Improving a Nanobody Against a Winged Helix-Turn-Helix Domain, One Variant at a Time

The target is a winged helix-turn-helix domain-containing protein, and the binder is a nanobody; each chain is numbered sequentially from its first residue.

Target sequence: METQTNDILQHLKDGRRLTQKEAINNYGAYRLSGIIYRLRQQGYEIDSIPVEVPTRYKKQNGETKMAQIVEYKLRMDIIDNVRKFIENVKQT

Starting nanobody, the first baseline: QVQLVESGGGLVQAGGSLRLSCAASGRISSIEDAGWFRQAPGKEREFVAAIILREDFTYYADSVKGRFTISRDNAKNTVYLQMNSLKPEDTAVYYCAAEASWIDESGELVTGYYWGQGTQVTVSS

Folding the sequences together gives this model.
């Protein structure tokens, strides 16, 4: 049996960031935050990285309304982080 | 989609300095991790330097350690390589690469890995 949790864990272990939309598109996982919660309970150190993105809506002063989207990344030893970065960019 | 554009290459005498820039364009949200690679004629592309931005950590190939410095600006959309004490063996096409997040045409945040097109650095004797 294949689980969405195992796929998402492998994605994160590869040093790649993951958003909710990417989890749906790549793994069919509609509740990424629940999967992250379970992985954290298993002892995985996963960072939540907030990213501000523009919406189509405007504030009353005319400025674009911003929303926060979370990116998830597995915390890794720093040398492994560098190694994974190099590996990932070379596979592109 | 993200485009990475290198600049700052050129011809310089041995012992000289150059500063390379790598700027991201398009609907970019951020550069996360970035690095510089180089390829000399007849050789494979090799790692030069990386910066892990959220850890504020830099890492260098042994051949450039102490002479090259990777850095970024505060806006996080430009990465630099300061190259000092240049040697003829540093002659290569220099490429930047980065993990970046950007907003696609549907308004969705996406992440990916990107290469620039390269800039030539030539160090004469």
């Amino acid at each position: 049996m294949e689980t969405q949790t195992n796929d998402i864990l492998q994605h994160l272990k590869d040093g790649r960031r993951l958003t909710q939309k990417e989890a749906i598109n790549n793994y069919g996982a509609y509740r990424l935050s629940g999967i992250i919660y379970r992985l954290r309970q298993q002892g995985y150190e996963i960072d939540s990285i907030p990213v501000e993105v523009p919406t189509r809506y405007k504030k009353q002063n005319g400025e674009t309304k911003m929303a926060q989207i979370v990116e998830y990344k597995l915390r890794m030893d720093i040398i492994d982080n560098v190694r994974k970065f190099i590996e990932n960019v070379k596979q592109t | 989609q993200v485009q990475l554009v290198e600049s700052g290459g050129g011809l310089v005498q041995a012992g000289g300095s150059l500063r390379l820039s790598c700027a991201a364009s398009g609907r970019i949200s951020s550069i996360e991790d970035a690095g510089w690679f180089r390829q000399a004629p007849g050789k494979e592309r090799e790692f030069v330097a990386a910066i892990i931005l959220r850890e504020d950590f830099t890492y260098y190939a042994d051949s450039v350690k102490g002479r090259f410095t990777i850095s970024r600006d505060n806006a996080k959309n430009t990465v630099y390589l300061q190259m000092n004490s240049l040697k003829p063996e540093d002659t290569a096409v220099y490429y930047c690469a980065a993990e970046a997040s950007w907003i696609d045409e549907s308004g969705e945040l996406v992440t990916g890995y990107y290469w620039g097109q390269g800039t030539q650095v030539t160090v004469s004797s």

Every structure and every binding outcome described here was computed, and none was measured in a laboratory.

The first variant carried the replacement Gly35Ile, in CDR1 of the binder. If this replacement was made, the binder was predicted to bind the target far worse. Gly35 had sat beside the target's Phe85 with only marginal contact. With isoleucine there, the model no longer settled on a trustworthy placement of the binder, so no new contacts can be described. A likely reason is size: glycine has no side chain, and a branched one may not have fitted where the two proteins meet. The baseline stayed unchanged.

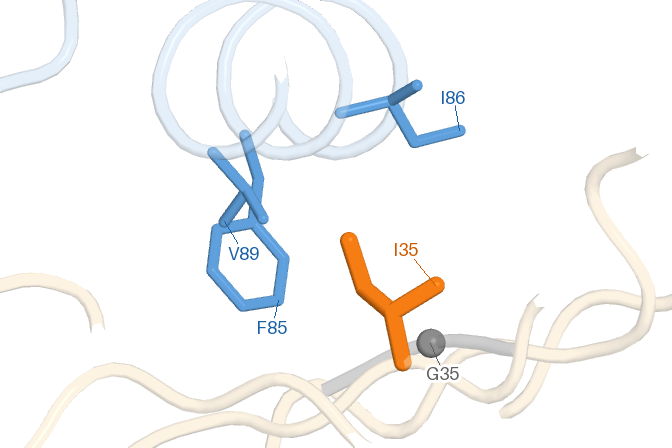
Gly35Ile, with the old side chain in gray, the new one in orange and the target's Phe85, Ile86 and Val89 in blue. Each close-up shows one of several predicted models, with close polar atoms joined by dashes; the discussion ignores those that don't recur across predictions.

The second variant was Tyr113Thr, near the end of the binder's CDR3. This replacement was expected to weaken binding. Tyr113 had rested on Asn88 and Val89, in a helix of the target, and had also hydrogen-bonded to Asn88. Thr113 still touched both residues, but its hydrogen bond went to the target's Thr92 instead. Threonine is much smaller than tyrosine and has no aromatic ring, so it probably covered less of this surface. The baseline kept Tyr113.

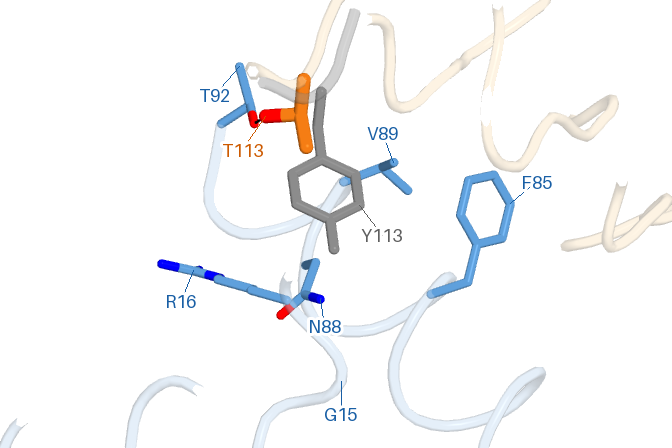
Tyr113Thr, shown with the target's Gly15, Arg16, Phe85, Asn88, Val89 and Thr92.

Next came Ser29Tyr, in CDR1. Should this replacement be made, recognition of the target was predicted to continue about as before. Ser29 had no lasting contact with the target, whereas Tyr29 lay against Val51, in one of the target's strands. Elsewhere, the binder's Ser101 lost its hydrogen bond to Glu71, and the backbone of Thr111 lost one to Glu22. The new aromatic contact may simply have been offset by those losses. The replacement was not carried forward.

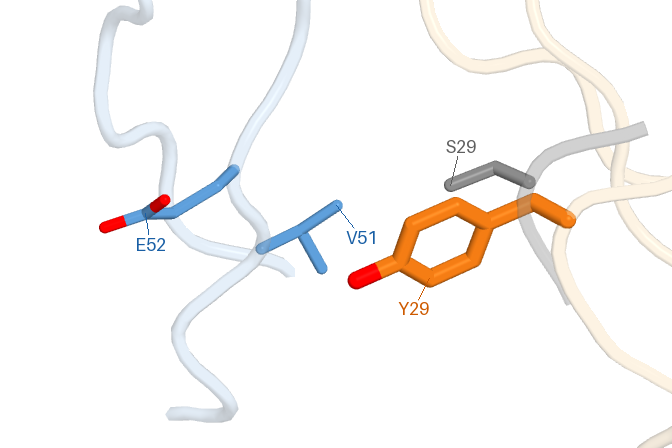
Ser29Tyr, shown with the target's Val51 and Glu52.

The following variant was Ser101Lys, in CDR3. If this replacement was made, the binder was predicted to bind the target about equally well. Ser101 had hydrogen-bonded to the target's Glu71. Lys101 formed a salt bridge, a pairing of opposite charges, with that same glutamate, but it also came close to the target's Arg17, which is positive like itself. The attraction and the repulsion may roughly have cancelled. Leu109 of the binder also lost its contact with Glu71. Ser101 remained in the baseline.

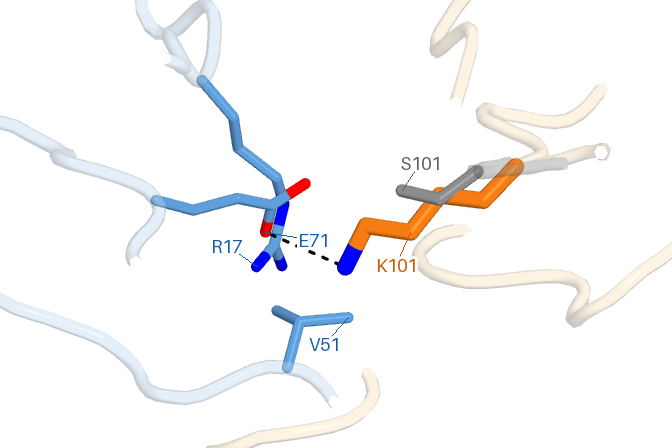
Ser101Lys, shown with the target's Arg17, Val51 and Glu71.

Two neighboring CDR3 replacements were then made together, Glu108Asp and Leu109Phe. The pair was expected to leave binding about as it was. Asp108 kept both the contact and the salt bridge that Glu108 had made with the target's Lys21, as its unchanged negative charge would allow. Phe109 still covered Val51, Val53 and Ile69, as Leu109 had, but no longer reached Glu71. Both changes preserved the general chemistry of their positions, which may be why little changed. Neither was adopted.

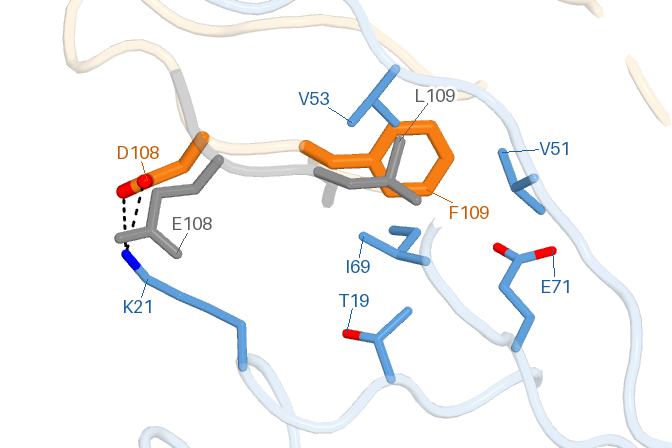
Leu109Phe and Glu108Asp, shown with the target's Thr19, Lys21, Val51, Val53, Ile69 and Glu71.

The next variant returned to position 101 with Ser101Leu. Should this replacement be made, recognition of the target was predicted to improve. The hydrogen bond from Ser101 to Glu71 was gone, and Leu101 instead lay against Val51 and Glu71. A nonpolar side chain plausibly suits Val51 better than a small polar one does. Charged contacts shifted too: the binder's Asp33 now formed a salt bridge with Arg17, its Arg54 formed one with Glu71, and the side chain of its Glu99 hydrogen-bonded to the backbone of Arg17. The baseline from here on carried Leu101.

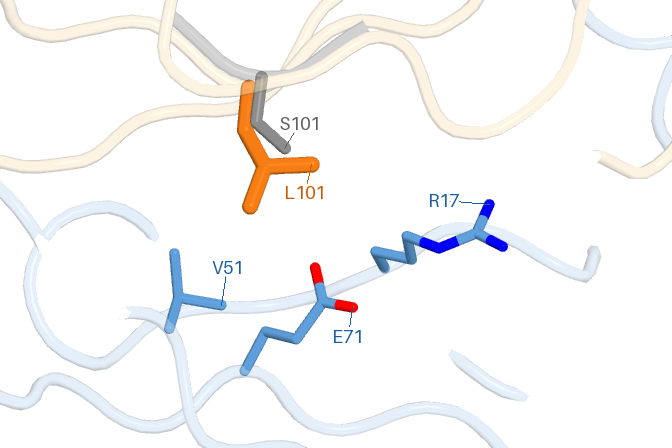
Ser101Leu, shown with the target's Arg17, Val51 and Glu71.

On that new baseline, Phe57Trp in CDR2 and Ile103Val in CDR3 were made together. If both replacements were made, the binder was predicted to bind the target about equally well. Phe57 had touched Ile78, Ile79 and Val82, whereas Trp57 touched Asp77 and Ile78. Val103 kept the contact with Val53 but lost the one with Pro54, as might be expected of a slightly smaller side chain. Since the two were tested only as a pair, a gain from one could be hiding a loss from the other. The baseline kept Phe57 and Ile103.

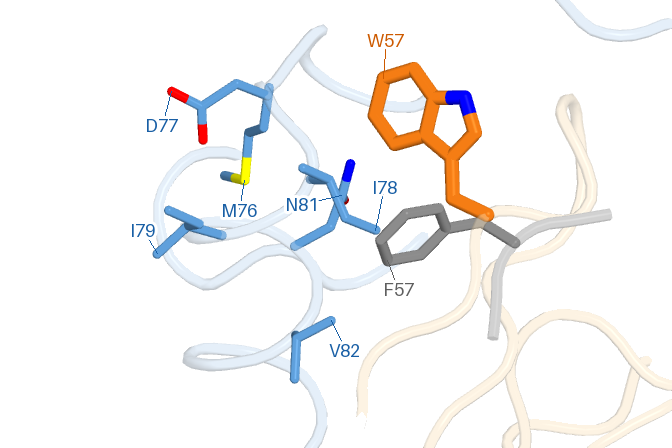
Phe57Trp, shown with the target's Met76, Asp77, Ile78, Ile79, Asn81 and Val82.

Glu32Lys, in CDR1, followed. This replacement was expected to weaken binding. Glu32 had formed a salt bridge with the target's Arg17, although it also stood close to the like-charged Glu71. Lys32 reversed the situation, pairing with Glu71 while still lying against Arg17. Placing a positive side chain against a positive residue probably cost more than the new pairing returned. Glu32 stayed in the baseline.

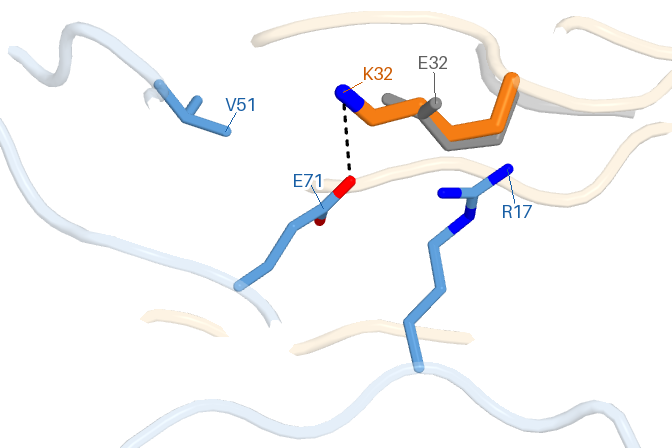
Glu32Lys, shown with the target's Arg17, Val51 and Glu71.

The same position was then given an uncharged aromatic residue, Glu32Tyr. Should this replacement be made, recognition of the target was predicted to deteriorate. Tyr32 touched both Arg17 and Glu71 and hydrogen-bonded to Glu71, but it could not replace the salt bridge between Glu32 and Arg17. The binder's Arg54 also lost its own salt bridge with Glu71. Taken with the lysine variant, this suggests that a negative charge near Arg17 is useful here. The baseline did not change.

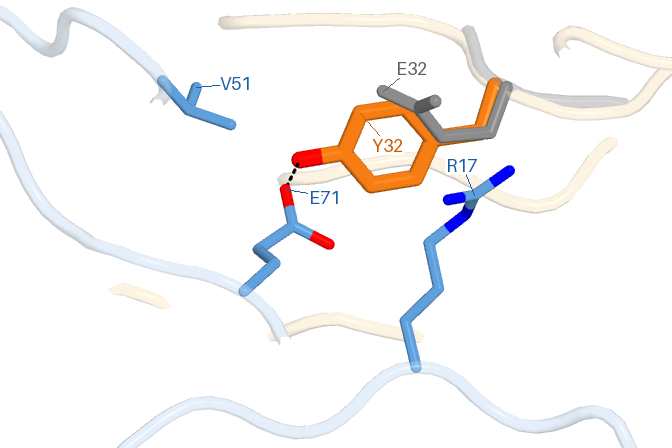
Glu32Tyr, shown with the target's Arg17, Val51 and Glu71.

The next variant combined Ile52Leu in CDR2 with Leu109Pro in CDR3. If both replacements were made, the binder was predicted to bind the target better. Ile52 had touched Ile78, Asn81 and Val82, and Leu52 kept the first and last of these. At position 109, the binder's backbone still hydrogen-bonded to Thr19, but Pro109 touched only Ile69, where Leu109 had also covered Thr19, Val51 and Val53. The side chain of Thr111 gained a hydrogen bond to the backbone of Arg17. The contacts mostly shrank, so they do not explain the gain, and the pair does not show which replacement deserves the credit. Both Leu52 and Pro109 joined the baseline.

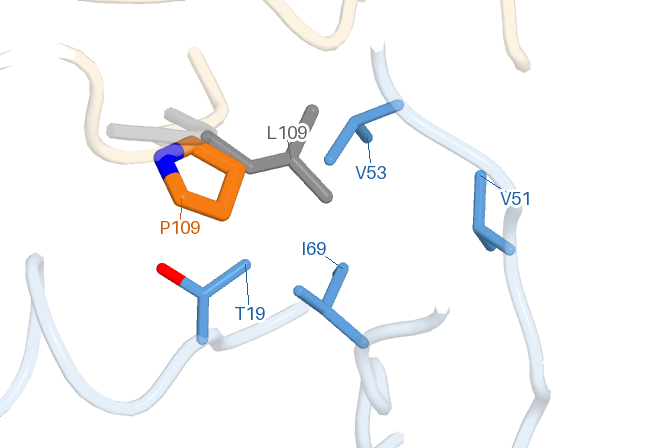
Leu109Pro, shown with the target's Thr19, Val51, Val53 and Ile69.

Glu99Asp, in CDR3, was tried next. This replacement was expected to weaken binding. Glu99 had lain against the target's Arg17, formed a salt bridge with it and hydrogen-bonded to its backbone. Asp99 kept the salt bridge but lost the other two interactions, touching Phe85 instead. Aspartate has the same charge on a shorter side chain, so reach is the likely difference. The baseline kept Glu99.

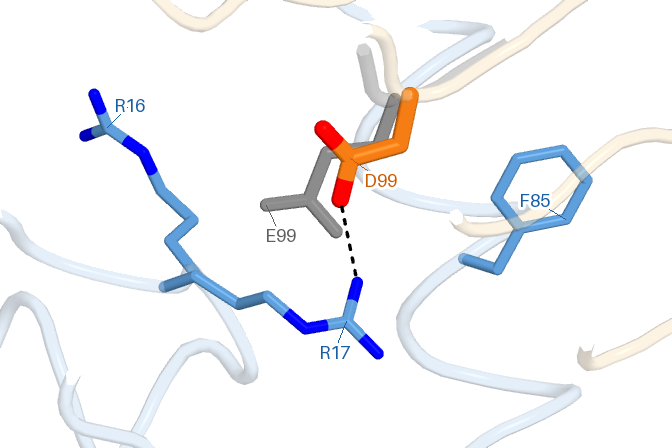
Glu99Asp, shown with the target's Arg16, Arg17 and Phe85.

Attention then moved to CDR1 with Asp33His. Should this replacement be made, recognition of the target was predicted to deteriorate greatly. Asp33 had touched Phe85 and formed a salt bridge with Arg17. His33 kept only the contact with Phe85. The binder's Glu99 also lost its hydrogen bond to the backbone of Arg17. The loss of a negative charge facing Arg17 is the simplest explanation. Asp33 was retained.

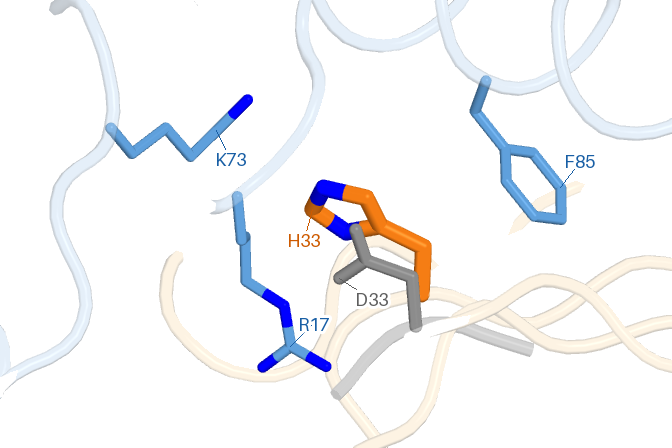
Asp33His, shown with the target's Arg17, Lys73 and Phe85.

Ser29Leu in CDR1 was then paired with Glu99Asp in CDR3. If both replacements were made, the binder was predicted to bind the target worse. Ser29 had made only fleeting contact with Glu52, Val53 and Pro54, while Leu29 settled against Val53 and Pro54. Asp99 again kept its salt bridge with Arg17 but lost the broader contact and the backbone hydrogen bond. Glu99Asp alone had already been predicted to weaken binding, so it may account for this result, though the pair cannot show what Leu29 contributed. Neither was carried forward.

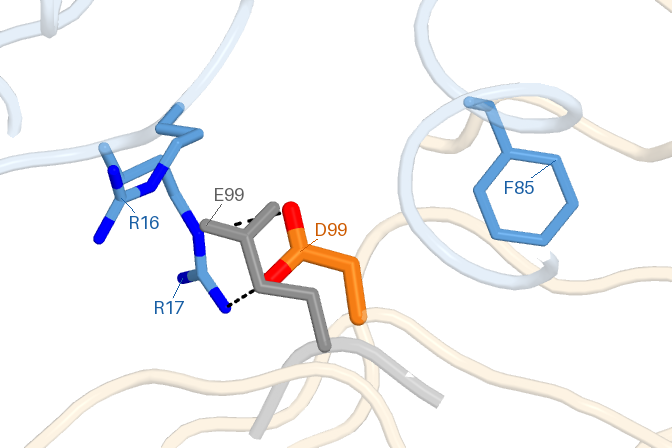
Glu99Asp in the variant that also carried Ser29Leu, shown with the target's Arg16, Arg17 and Phe85.

Position 52, in CDR2, was changed again with Leu52Trp. This replacement was expected to improve binding. Leu52 had touched Ile78 and Val82; Trp52 covered these and also Asn81 and Phe85, all on helical parts of the target. A large aromatic side chain can cover more of this mostly nonpolar patch, which probably helped. The salt bridge between the binder's Glu32 and Arg17 was absent from this model, although Glu32 now touched Glu71. The baseline was updated to carry Trp52.

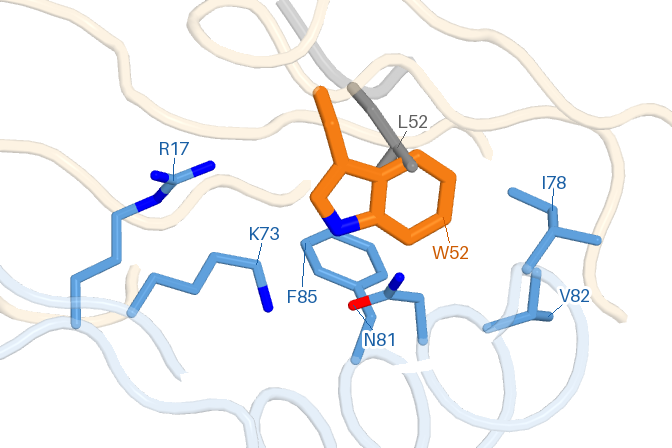
Leu52Trp, shown with the target's Arg17, Lys73, Ile78, Asn81, Val82 and Phe85.

Two replacements came together in the next variant, Asp33Asn in CDR1 and Tyr59Arg in CDR2. Should both be made, recognition of the target was predicted to deteriorate greatly. Asn33 still touched Phe85 and hydrogen-bonded to Asn81, but it lacked the charge that had paired Asp33 with Arg17. Tyr59 had covered Ile78, Ile79 and Val82, whereas Arg59 touched only Val82. Losing a charge in one place and an aromatic ring in the other could each have done harm, and this pair does not separate them. The baseline remained as it was.

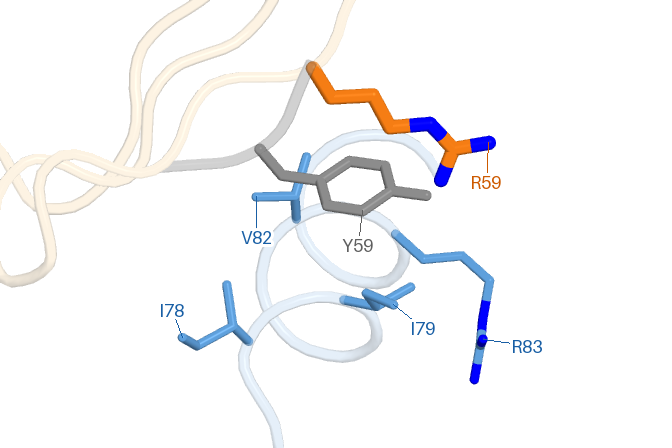
Tyr59Arg, shown with the target's Ile78, Ile79, Val82 and Arg83.

Pro109Ala was then tested alone in CDR3. If this replacement was made, the binder was predicted to bind the target about equally well. Pro109 had touched Val53 and Ile69, contacts that the smaller Ala109 lost. The backbone at this position nevertheless kept its hydrogen bond to Thr19, which may be the more important feature here. Pro109 stayed in the baseline.

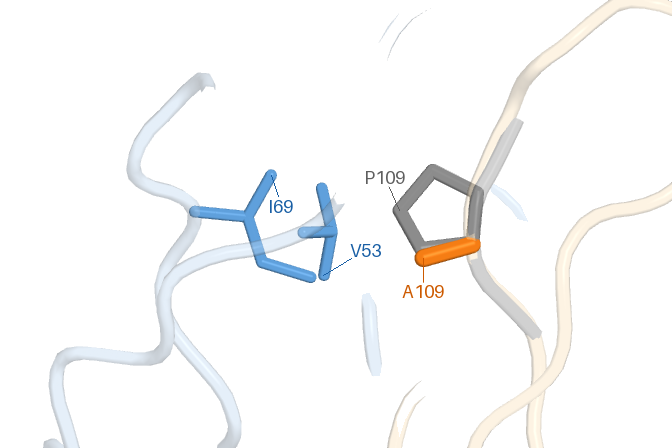
Pro109Ala, shown with the target's Val53 and Ile69.

Phe57Gly in CDR2 and Glu99Trp in CDR3 followed as a pair. Together they were expected to weaken binding severely. Phe57 had touched Ile78, and Gly57, with no side chain, made no lasting contact. Trp99 still lay against Arg17, but the salt bridge and the hydrogen bond to the backbone of Arg17 were gone. The missing negative charge at position 99 is a plausible cause, yet the missing ring at 57 may have contributed, and the pair leaves their shares unknown. Both were set aside.

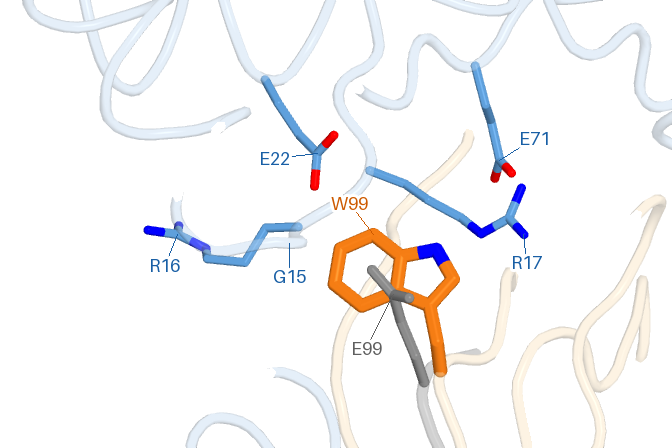
Glu99Trp, shown with the target's Gly15, Arg16, Arg17, Glu22 and Glu71.

Another pair joined Arg54Leu in CDR2 to Pro109Ala in CDR3. Should both replacements be made, recognition of the target was predicted to deteriorate greatly. Arg54 had lain across Arg17, Ile49 and Val51, while Leu54 made no lasting contact. The neighboring Glu55 of the binder also lost its salt bridge with Arg17. Because Pro109Ala alone had been predicted to change little, most of the harm probably came from Arg54Leu, perhaps because leucine is too short to reach the same surface. The baseline kept Arg54 and Pro109.

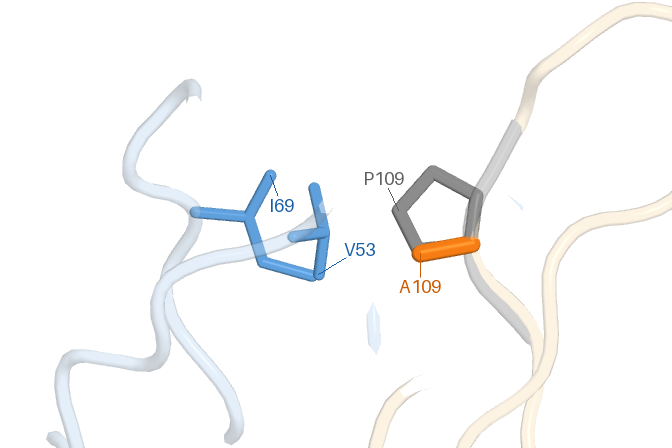
Pro109Ala in the variant that also carried Arg54Leu, shown with the target's Val53 and Ile69.

Then came Ser30Arg, in CDR1. If this replacement was made, the binder was predicted to bind the target far worse. Ser30 had only grazed Val51, whereas Arg30 lay firmly against it. Meanwhile, the binder's Arg54 lost its contacts with Arg17 and Val51. The new side chain may have disturbed Arg54, but the contacts alone do not fully explain so large a drop. Ser30 was kept.

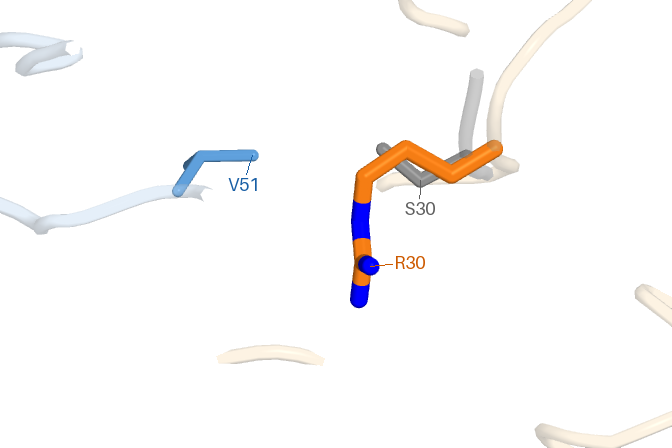
Ser30Arg, shown with the target's Val51.

The overall best design was therefore the baseline carrying Ser101Leu, Leu109Pro and Ile52Trp, the last reached by way of leucine. It was predicted to bind far better than the starting nanobody.

Best design: QVQLVESGGGLVQAGGSLRLSCAASGRISSIEDAGWFRQAPGKEREFVAAIWLREDFTYYADSVKGRFTISRDNAKNTVYLQMNSLKPEDTAVYYCAAEALWIDESGEPVTGYYWGQGTQVTVSS

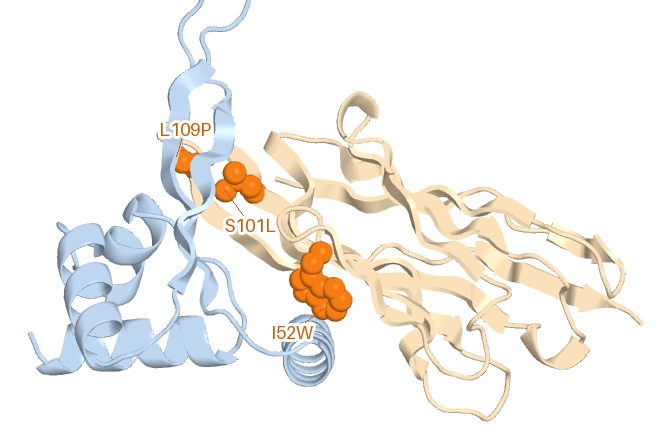
The whole final complex, with the target in pale blue, the binder in pale orange and the side chains that differ from the start as orange spheres.

What this target seems to want begins with negative charge around its Arg17. The predictions favor aspartate at binder position 33 and glutamate at positions 32 and 99. At 99 length matters as well as charge, since aspartate was predicted to be worse. At 32, lysine and tyrosine both fell short, although the glutamate's salt bridge did not appear in every model.

Against the target's helical patch of Ile78, Asn81, Val82 and Phe85, the predictions favor a broad aromatic side chain, tryptophan, at position 52. Tyrosine at 59 also covers this area, but its replacement was tested only alongside a change at 33. Tyrosine at 113 suits Asn88 and Val89 better than threonine.

Near the strands, leucine at 101 was favored beside Val51, where serine and lysine were predicted to be about equal to each other. Arginine at 54 spans Arg17, Ile49 and Val51, and losing it appears costly. Position 109 is more forgiving: proline and alanine were predicted to perform alike, both keeping the backbone hydrogen bond to Thr19.

The predictions advise against adding bulk at Gly35, placing arginine at 30, or giving up negative charge opposite Arg17. Position 29 offers little evidence of benefit: tyrosine changed almost nothing, and leucine was tested only with a harmful partner. Position 57 tolerated tryptophan alongside Ile103Val, while the effect of glycine there remains tangled with the loss of Glu99.